Student: The target is the DNA polymerase beta-like region of a bacterial protein, with this sequence: MDKNTVITAIIFFEKCLTDKGINISKIILFGSYANGTPDNESDVDLVIVSNDFDGKNIFERATLTKEAEILTIKKYLIPLDIITFSDKEFESQSINGEIIYDKTKKAA

The starting design is a 93-residue minibinder: NLKLFAIIASMFLERLLRQYGNSKNSKELMKYLKKLKKARKDSPDDKDLFKNIMDAFKALKKVVKENGSDEEYEAAEKFFDFLFDRYEDFYND

Predicted structure:
Amino acid sequence: MDKNTVITAIIFFEKCLTDKGINISKIILFGSYANGTPDNESDVDLVIVSNDFDGKNIFERATLTKEAEILTIKKYLIPLDIITFSDKEFESQSINGEIIYDKTKKAA
Amino acid sequence: NLKLFAIIASMFLERLLRQYGNSKNSKELMKYLKKLKKARKDSPDDKDLFKNIMDAFKALKKVVKENGSDEEYEAAEKFFDFLFDRYEDFYND
């Protein structure tokens, strides 16, 4: 799968999340697609940052994103491997990746 | 169709097994994660893949019931009910 198709799928995924009422702060592509080393079996590794995850356990977070994930895999046939952070949790993270969506860029 | 269900179920279960297994330091869940990852890539037929999905699902449910908070168990059950409803949709198509 080429990276441009992956980015298109991520943009679709972001729109599906927003349509479900989830306020996304950032989406970061990392792992093999971000490093330019994907193979045919590589998952798309994403970090999703949102205050809507604050105070929620991993099953509650999976419930928030499940419909957008299913819509994306039905359309693009690309499995997503998602790590979720609240904005506060993300402040302590060091992720080497490509920012695909950043809510604050348009505000700045 | 059942192949799309297997892809979707594997995607969610691999993530949940990894995240919950790591948070609880559960060697059992990490064992099922490894088996499910191998079955997704190397399974000789659909029956073997479905068996590994169901085994991983049962293991995760058991560990959450025995070791999780009531809130975690309730949330896990709601998510699992969602996944079974999707199975019925794919199975009947």

How does it sit?

Tutor: Binder helices 1 and 4 cover a largely hydrophobic stretch of the target, from Ile58 and Phe59 to Ile70 and Ile73. Helix 1 also reaches the target strand around Asp81 and Ile82, while helix 2 approaches the target's Asp43. Every structure and outcome here is a model's prediction, with no experimental test behind it.

Student: The first variant mutates the binder with M11V, Y20I and A76Y. Met11 touches the target's Glu69, Pro79 and Leu80, Tyr20 its Ile58 and Phe59, and Ala76 its Phe59. What happens?

Tutor: Predicted affinity is lower than for the starting design, which stays the current lead. Val11 meets target Ile73 and Pro79 but misses Glu69 and Leu80, while the other two keep their partners. Shorter reach may contribute.

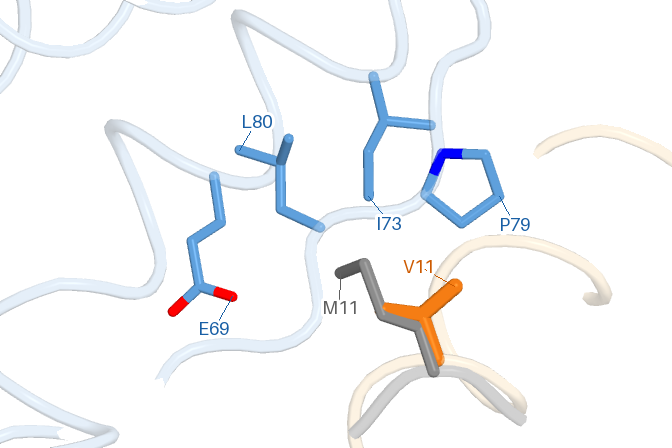
M11V beside target Glu69, Ile73, Pro79 and Leu80, with the old side chain gray, the new one orange and the target's residues blue. These views use one predicted model apiece and draw its polar contacts as dashes; some don't hold up in repeat predictions, and the text doesn't count them.

Student: What about R15N with E71S? Arg15 forms a salt bridge with target Glu69 and rests against Ile82; Glu71 only grazes target Asn57.

Tutor: Predicted affinity is higher, and this becomes the current lead. Asn15 hydrogen-bonds to target Glu69 and the backbone of Leu80 and Ile82, and binder Gln19 gains hydrogen bonds to target Thr84. Ser71 still only grazes Asn57. A short amide plausibly suits the exposed strand edge, though the mutations are not separated.

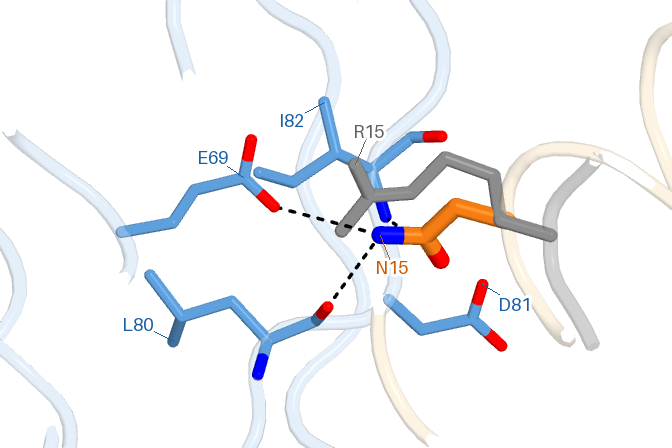
R15N with target Glu69, Leu80, Asp81 and Ile82.

Student: Next come Q19F, S71D and A76S. Gln19 touches target Ile58 and hydrogen-bonds to Ile82 and Thr84. Ser71 skims target Asn57, and Ala76 meets Phe59.

Tutor: This variant has much lower predicted affinity. Phe19 keeps the Ile58 contact, but its ring cannot make those hydrogen bonds. Ser76 also puts a hydroxyl against the target's Phe59, which may add to the cost.

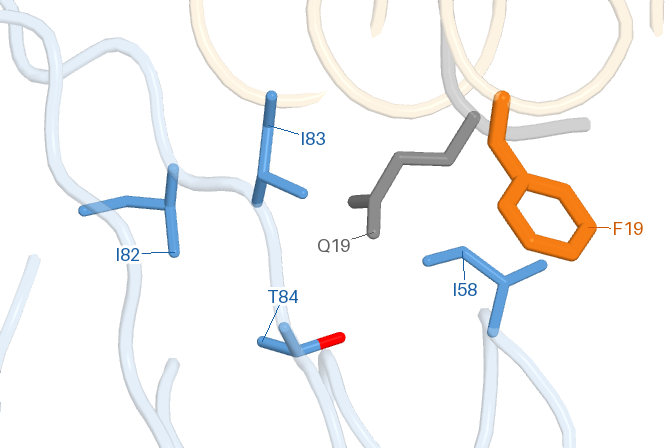
Q19F with target Ile58, Ile82, Ile83 and Thr84.

Student: And I7T, I8Y and V64A? Ile7 lies against target Ile73, Ile8 against Ile70 and Ile73, and Val64 against Phe59.

Tutor: Predicted affinity is far lower, and the model cannot place the binder reliably. New contacts are therefore unknown, but disturbing hydrophobic packing at both ends of the site is a plausible cause.

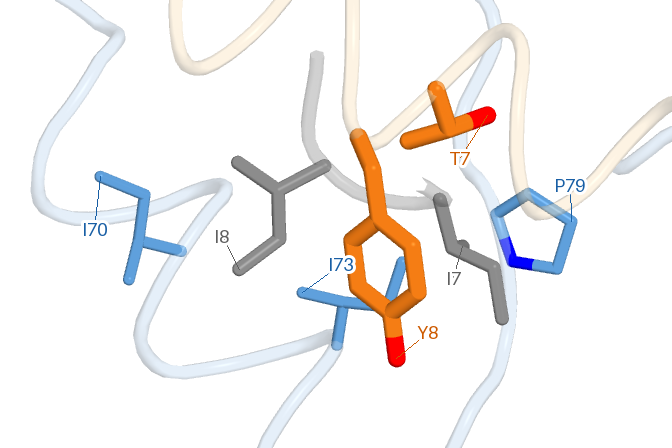
I8Y and I7T near target Ile70, Ile73 and Pro79.

Student: How about F12L and D42E? Phe12 spans the target's Lys66, Glu69 and Ile70, while Asp42 has no lasting partner there.

Tutor: They give lower predicted affinity. Leu12 retains Glu69 and Ile70 but loses Lys66, and Glu42 stays uninvolved. The broad ring probably covers this helix face better.

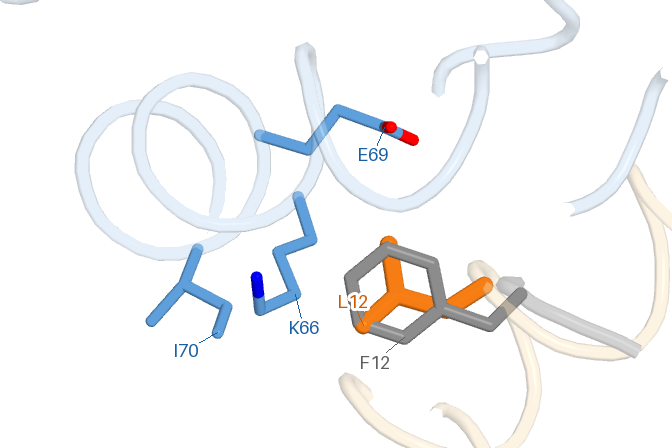
F12L with target Lys66, Glu69 and Ile70.

Student: Take R18K, R40Y and F82L. Arg18 pairs with target Asp81 and hydrogen-bonds to the Ile82 backbone. Arg40 pairs with target Asp43, and Phe82 contacts Lys66 and Ile70.

Tutor: Predicted affinity comes out lower. Lys18 keeps the salt bridge without the backbone bond, Tyr40 has no steady partner, and Leu82 only brushes target Thr63 and Lys66. Weaker pairing with the target's acidic residues could explain it.

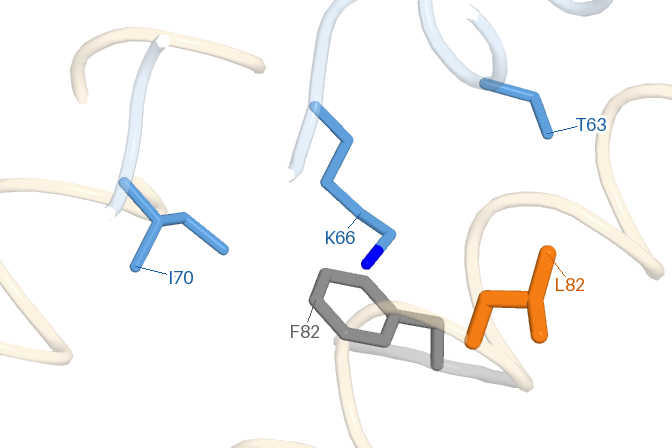
F82L with target Thr63, Lys66 and Ile70.

Student: What do L4A and I8N do? Leu4 leans on target Lys74, and Ile8 on Ile70 and Ile73.

Tutor: The result is much lower predicted affinity. Ala4 loses its contact, and Asn8 reaches only Ile73. Small or polar side chains probably leave this greasy patch poorly covered.

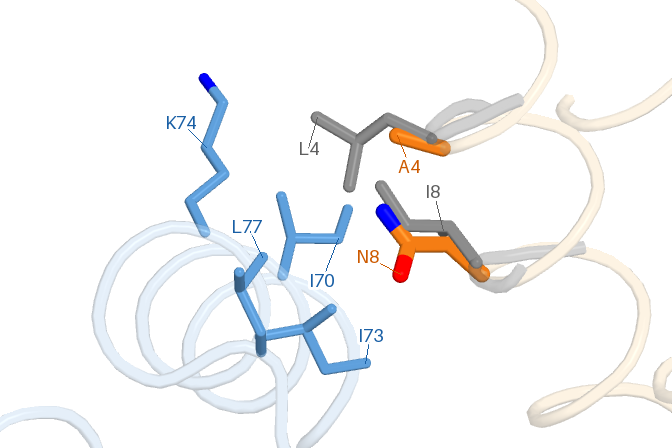
I8N and L4A near target Ile70, Ile73, Lys74 and Leu77.

Student: Then R18N and K41Y? Arg18 holds target Asp81 and the Ile82 backbone; Lys41 bonds to target Asp43 and the Glu41 backbone.

Tutor: Predicted affinity is far lower. Asn18 has no steady contact, and Tyr41 stays with target Glu41 but cannot pair with Asp43. Removing positive charges beside an acidic surface is the likely cost.

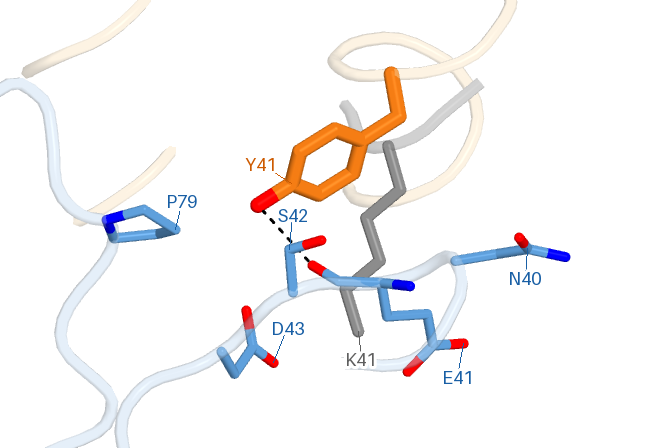
K41Y with target Asn40, Glu41, Ser42, Asp43 and Pro79.

Student: Consider I8V, E72D and A75G. Ile8 touches target Ile70 and Ile73, Glu72 touches Asn57, and Ala75 touches Phe59 and Glu60.

Tutor: Together they leave predicted affinity much lower. Asp72 hydrogen-bonds to Asn57 and meets Phe59, which Gly75 hardly reaches. Val8 loses Ile70, as Asn8 does, suggesting that size matters here as well as hydrophobicity.

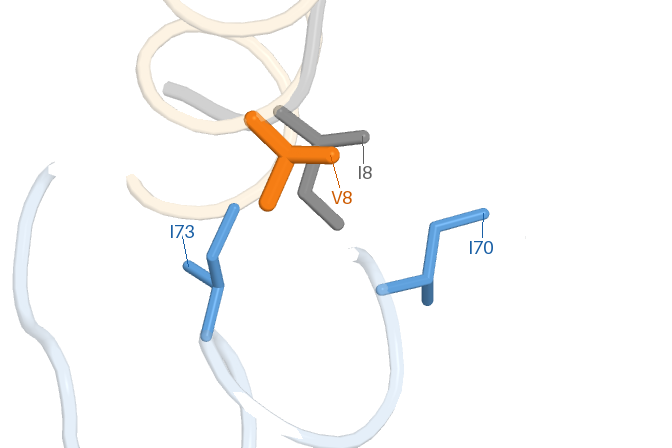
I8V with target Ile70 and Ile73.

Student: What of M11T, R18Q and L60F? Met11 contacts target Glu69 and Pro79, Arg18 holds Asp81 and Ile82, and Leu60 meets Phe59.

Tutor: Here predicted affinity is far lower. Thr11 shifts to target Ile73 and Leu80, Phe60 stays on Phe59, and neutral Gln18 finds no stable partner. The missing salt bridge is one suspect.

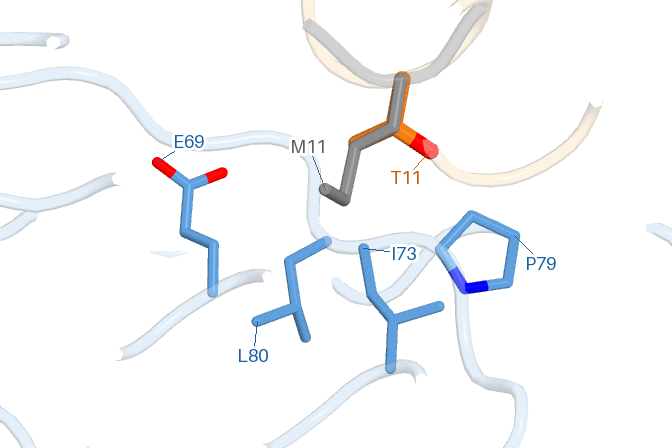
M11T with target Glu69, Ile73, Pro79 and Leu80.

Student: And Y20H with R40E? Tyr20 covers target Ile58 and Phe59, and Arg40 pairs with Asp43.

Tutor: Predicted affinity is much lower, with no dependable binding geometry. From chemistry alone, Glu40 could repel target Asp43, and histidine offers less hydrophobic cover than tyrosine.

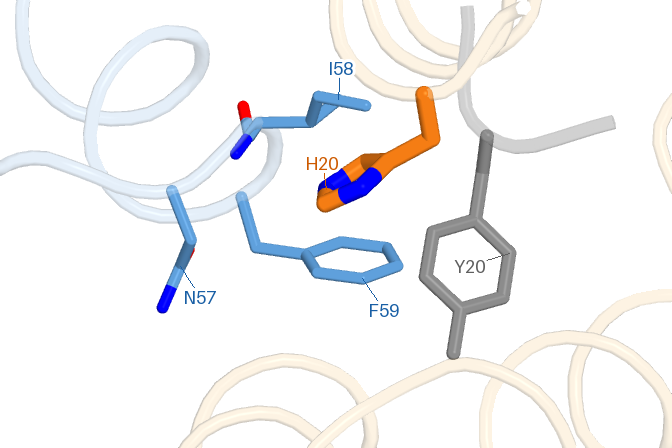
Y20H laid onto the earlier design's pose, with target Asn57, Ile58 and Phe59.

Student: Suppose M11T comes with R18K and E72D. Met11 touches target Glu69 and Pro79, Arg18 bonds to Asp81 and Ile82, and Glu72 rests on Asn57.

Tutor: That gives lower predicted affinity. Thr11 trades Glu69 for Ile73, Asp72 hydrogen-bonds to Asn57, and Lys18 keeps only the salt bridge. The drop is smaller than with M11T alongside Gln18, perhaps because the charge survives, though the other mutations differ too.

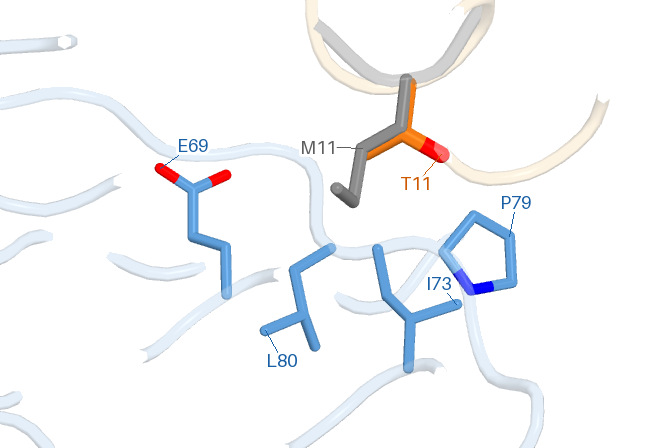
M11T with target Glu69, Ile73, Pro79 and Leu80.

Student: How do R18I and S71A fare? Arg18 has its bonds to target Asp81 and Ile82, and Ser71 skims Asn57.

Tutor: Predicted affinity is lower. Ile18 makes no lasting contact, and binder Glu14 now sits near target Asp81, a like charge. Ala71 changes little, so losing arginine is the likelier cause. The contacts don't explain why this costs less than the Asn18 and Gln18 variants.

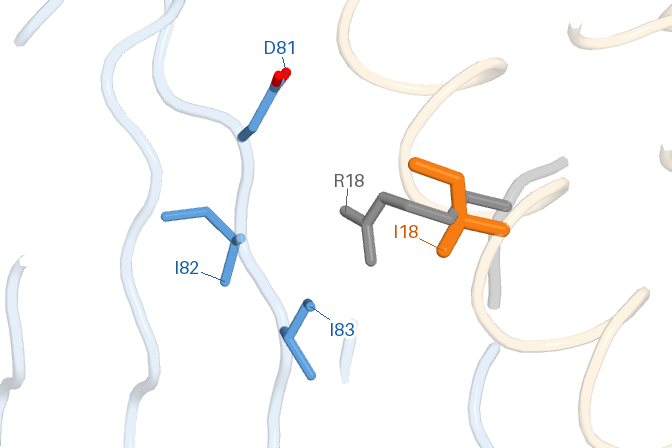
R18I with target Asp81, Ile82 and Ile83.

Student: Next are M11A, F79E and F80M. Met11 meets target Glu69 and Pro79, Phe79 lies across Ala62, Thr63 and Lys66, and Phe80 grazes Phe59.

Tutor: Predicted affinity is far lower, and the binder's placement is uncertain. Stripping hydrophobic bulk from both main helices, with a charge replacing one ring, probably undermines the fit.

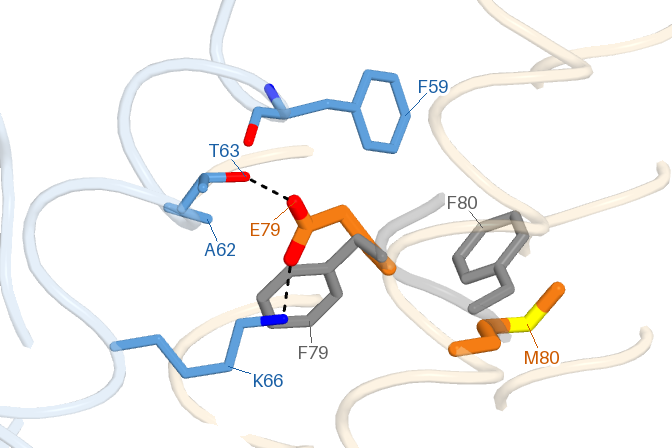
F79E and F80M near target Phe59, Ala62, Thr63 and Lys66.

Student: What about A75G, A76F and F82L? Ala75 touches target Phe59 and Glu60, Ala76 touches Phe59, and Phe82 touches Lys66 and Ile70.

Tutor: The variant has higher predicted affinity and becomes the current lead. Phe76 sits against target Phe59, while Gly75 and Leu82 make only glancing contacts. Binder Asn15 trades its Leu80 bond for one to Asp81. Ring-to-ring packing may help, perhaps with glycine making room. But each of these mutations, or the similar A76Y, also appears in a variant predicted to be weaker, so the credit belongs to the combination.

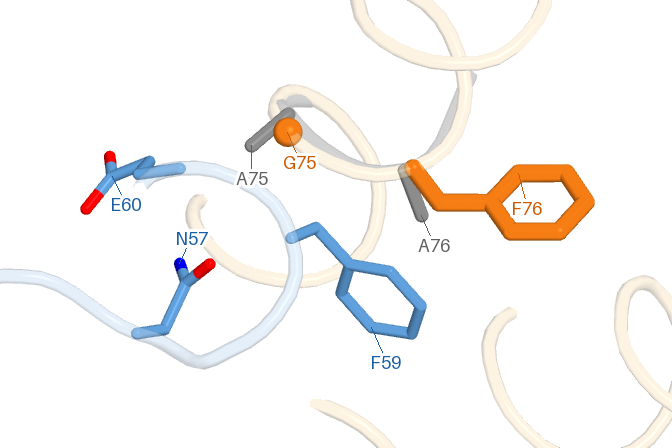
A75G and A76F with target Asn57, Phe59 and Glu60.

Student: And F79M with L82F? Phe79 covers target Ala62, Thr63 and Lys66, while Leu82 brushes Thr63 and Lys66.

Tutor: Predicted affinity is lower than for the new lead. Met79 keeps the same partners, and Phe82 engages target Lys66, Glu67 and Ile70, though binder Ile8 loses Ile70. The contacts give no clear explanation; flexible methionine may fit less snugly than a ring.

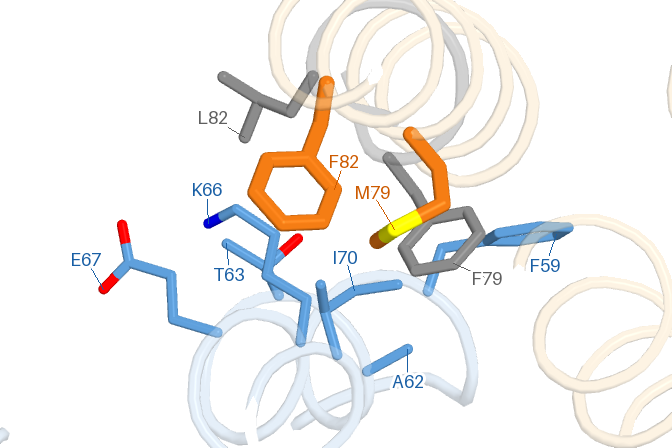
F79M and L82F with target Phe59, Ala62, Thr63, Lys66, Glu67 and Ile70.

Student: What happens with F80E and F84Q? Neither phenylalanine steadily touches the target.

Tutor: Predicted affinity is much lower. Neither replacement contacts the target, though binder Phe79 loses target Thr63. The rings may support the binder's own fold, holding helix 4 in position.

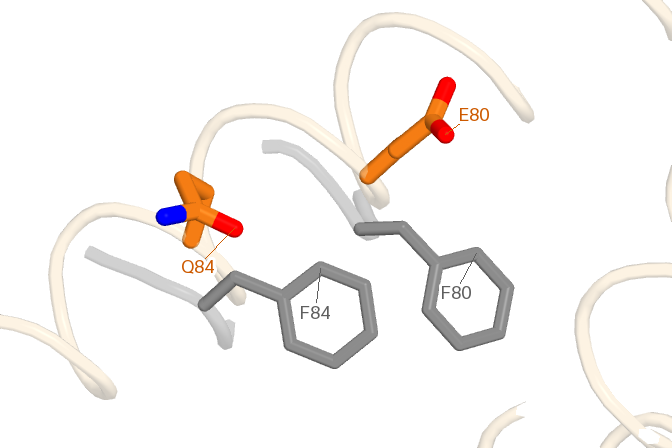
F80E and F84Q, with no target residue close enough to be drawn.

Student: How about R18K, E72D and F80E? Arg18 pairs with target Asp81, Glu72 lies against Asn57 and Phe59, and Phe80 has no steady target partner.

Tutor: Again, far lower predicted affinity. Lys18 keeps the salt bridge, Asp72 only skims its partners, and Glu80 stays off the target. The earlier variant with R18K and E72D suffers less, which casts suspicion on F80E, although the lead has since changed.

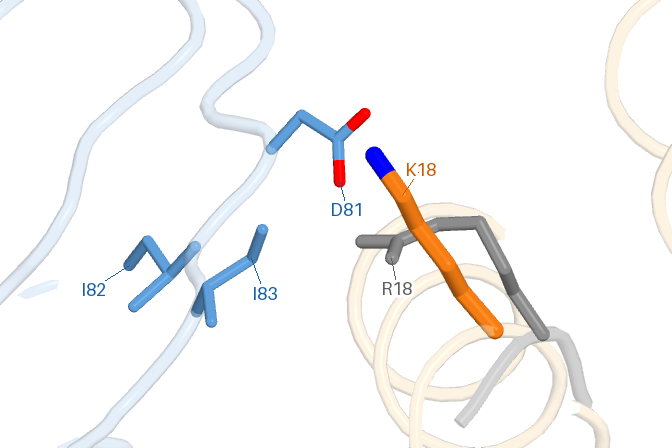
R18K with target Asp81, Ile82 and Ile83.

Student: And F79Q with L83G? Phe79 rests on target Ala62, Thr63 and Lys66, and Leu83 on Lys66.

Tutor: This pair yields lower predicted affinity. Gln79 hydrogen-bonds to target Thr63 and the Phe59 backbone, Gly83 loses contact, and binder Phe12 slips off target Glu69 and Ile70. The new bonds apparently don't repay the lost packing, and glycine may loosen the helix.

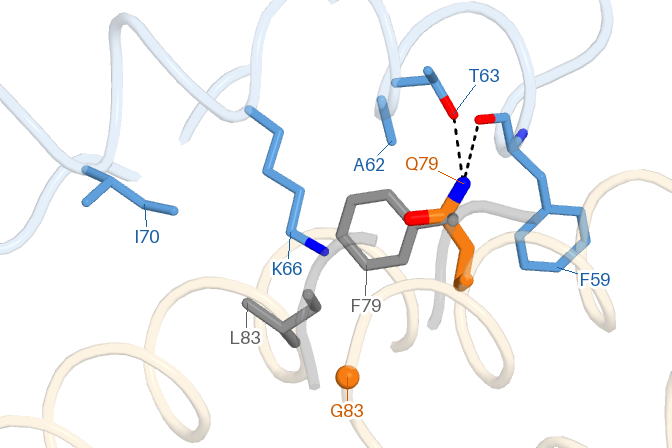
F79Q and L83G with target Phe59, Ala62, Thr63, Lys66 and Ile70.

Student: Which design is best overall?

Tutor: The one carrying R15N, E71S, A75G, A76F and F82L, with a confidently modelled interface and higher predicted affinity than the start: NLKLFAIIASMFLENLLRQYGNSKNSKELMKYLKKLKKARKDSPDDKDLFKNIMDAFKALKKVVKENGSDSEYEGFEKFFDLLFDRYEDFYND

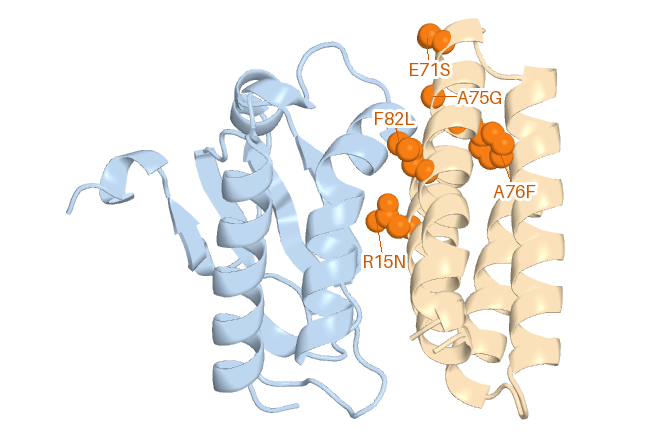
The whole final complex, with the target pale blue, the binder pale orange and side chains that differ from the start as orange spheres.

Student: So what does this target want from a binder?

Tutor: The predictions favor broad hydrophobic cover with polar bonds along one edge, though grouped mutations make each assignment tentative. On the binder, that means Leu4, Ile8, Met11 and Phe12 over the target's Ile70, Ile73 and their neighbors. It also means Tyr20 and Phe76, the latter alongside Gly75 and Leu82, at target Phe59, and Phe79 across target Ala62, Thr63 and Lys66.

Along the target's strand, they favor amides at binder positions 15 and 19, and Arg18 facing Asp81. Positive side chains on helix 2 suit the target's Asp43.

They disfavor shrinking the hydrophobic residues of helix 1, removing or reversing those positive charges, and putting polar residues in place of binder Phe79, or of Phe80 and Phe84, which seem to matter even without steady target contact.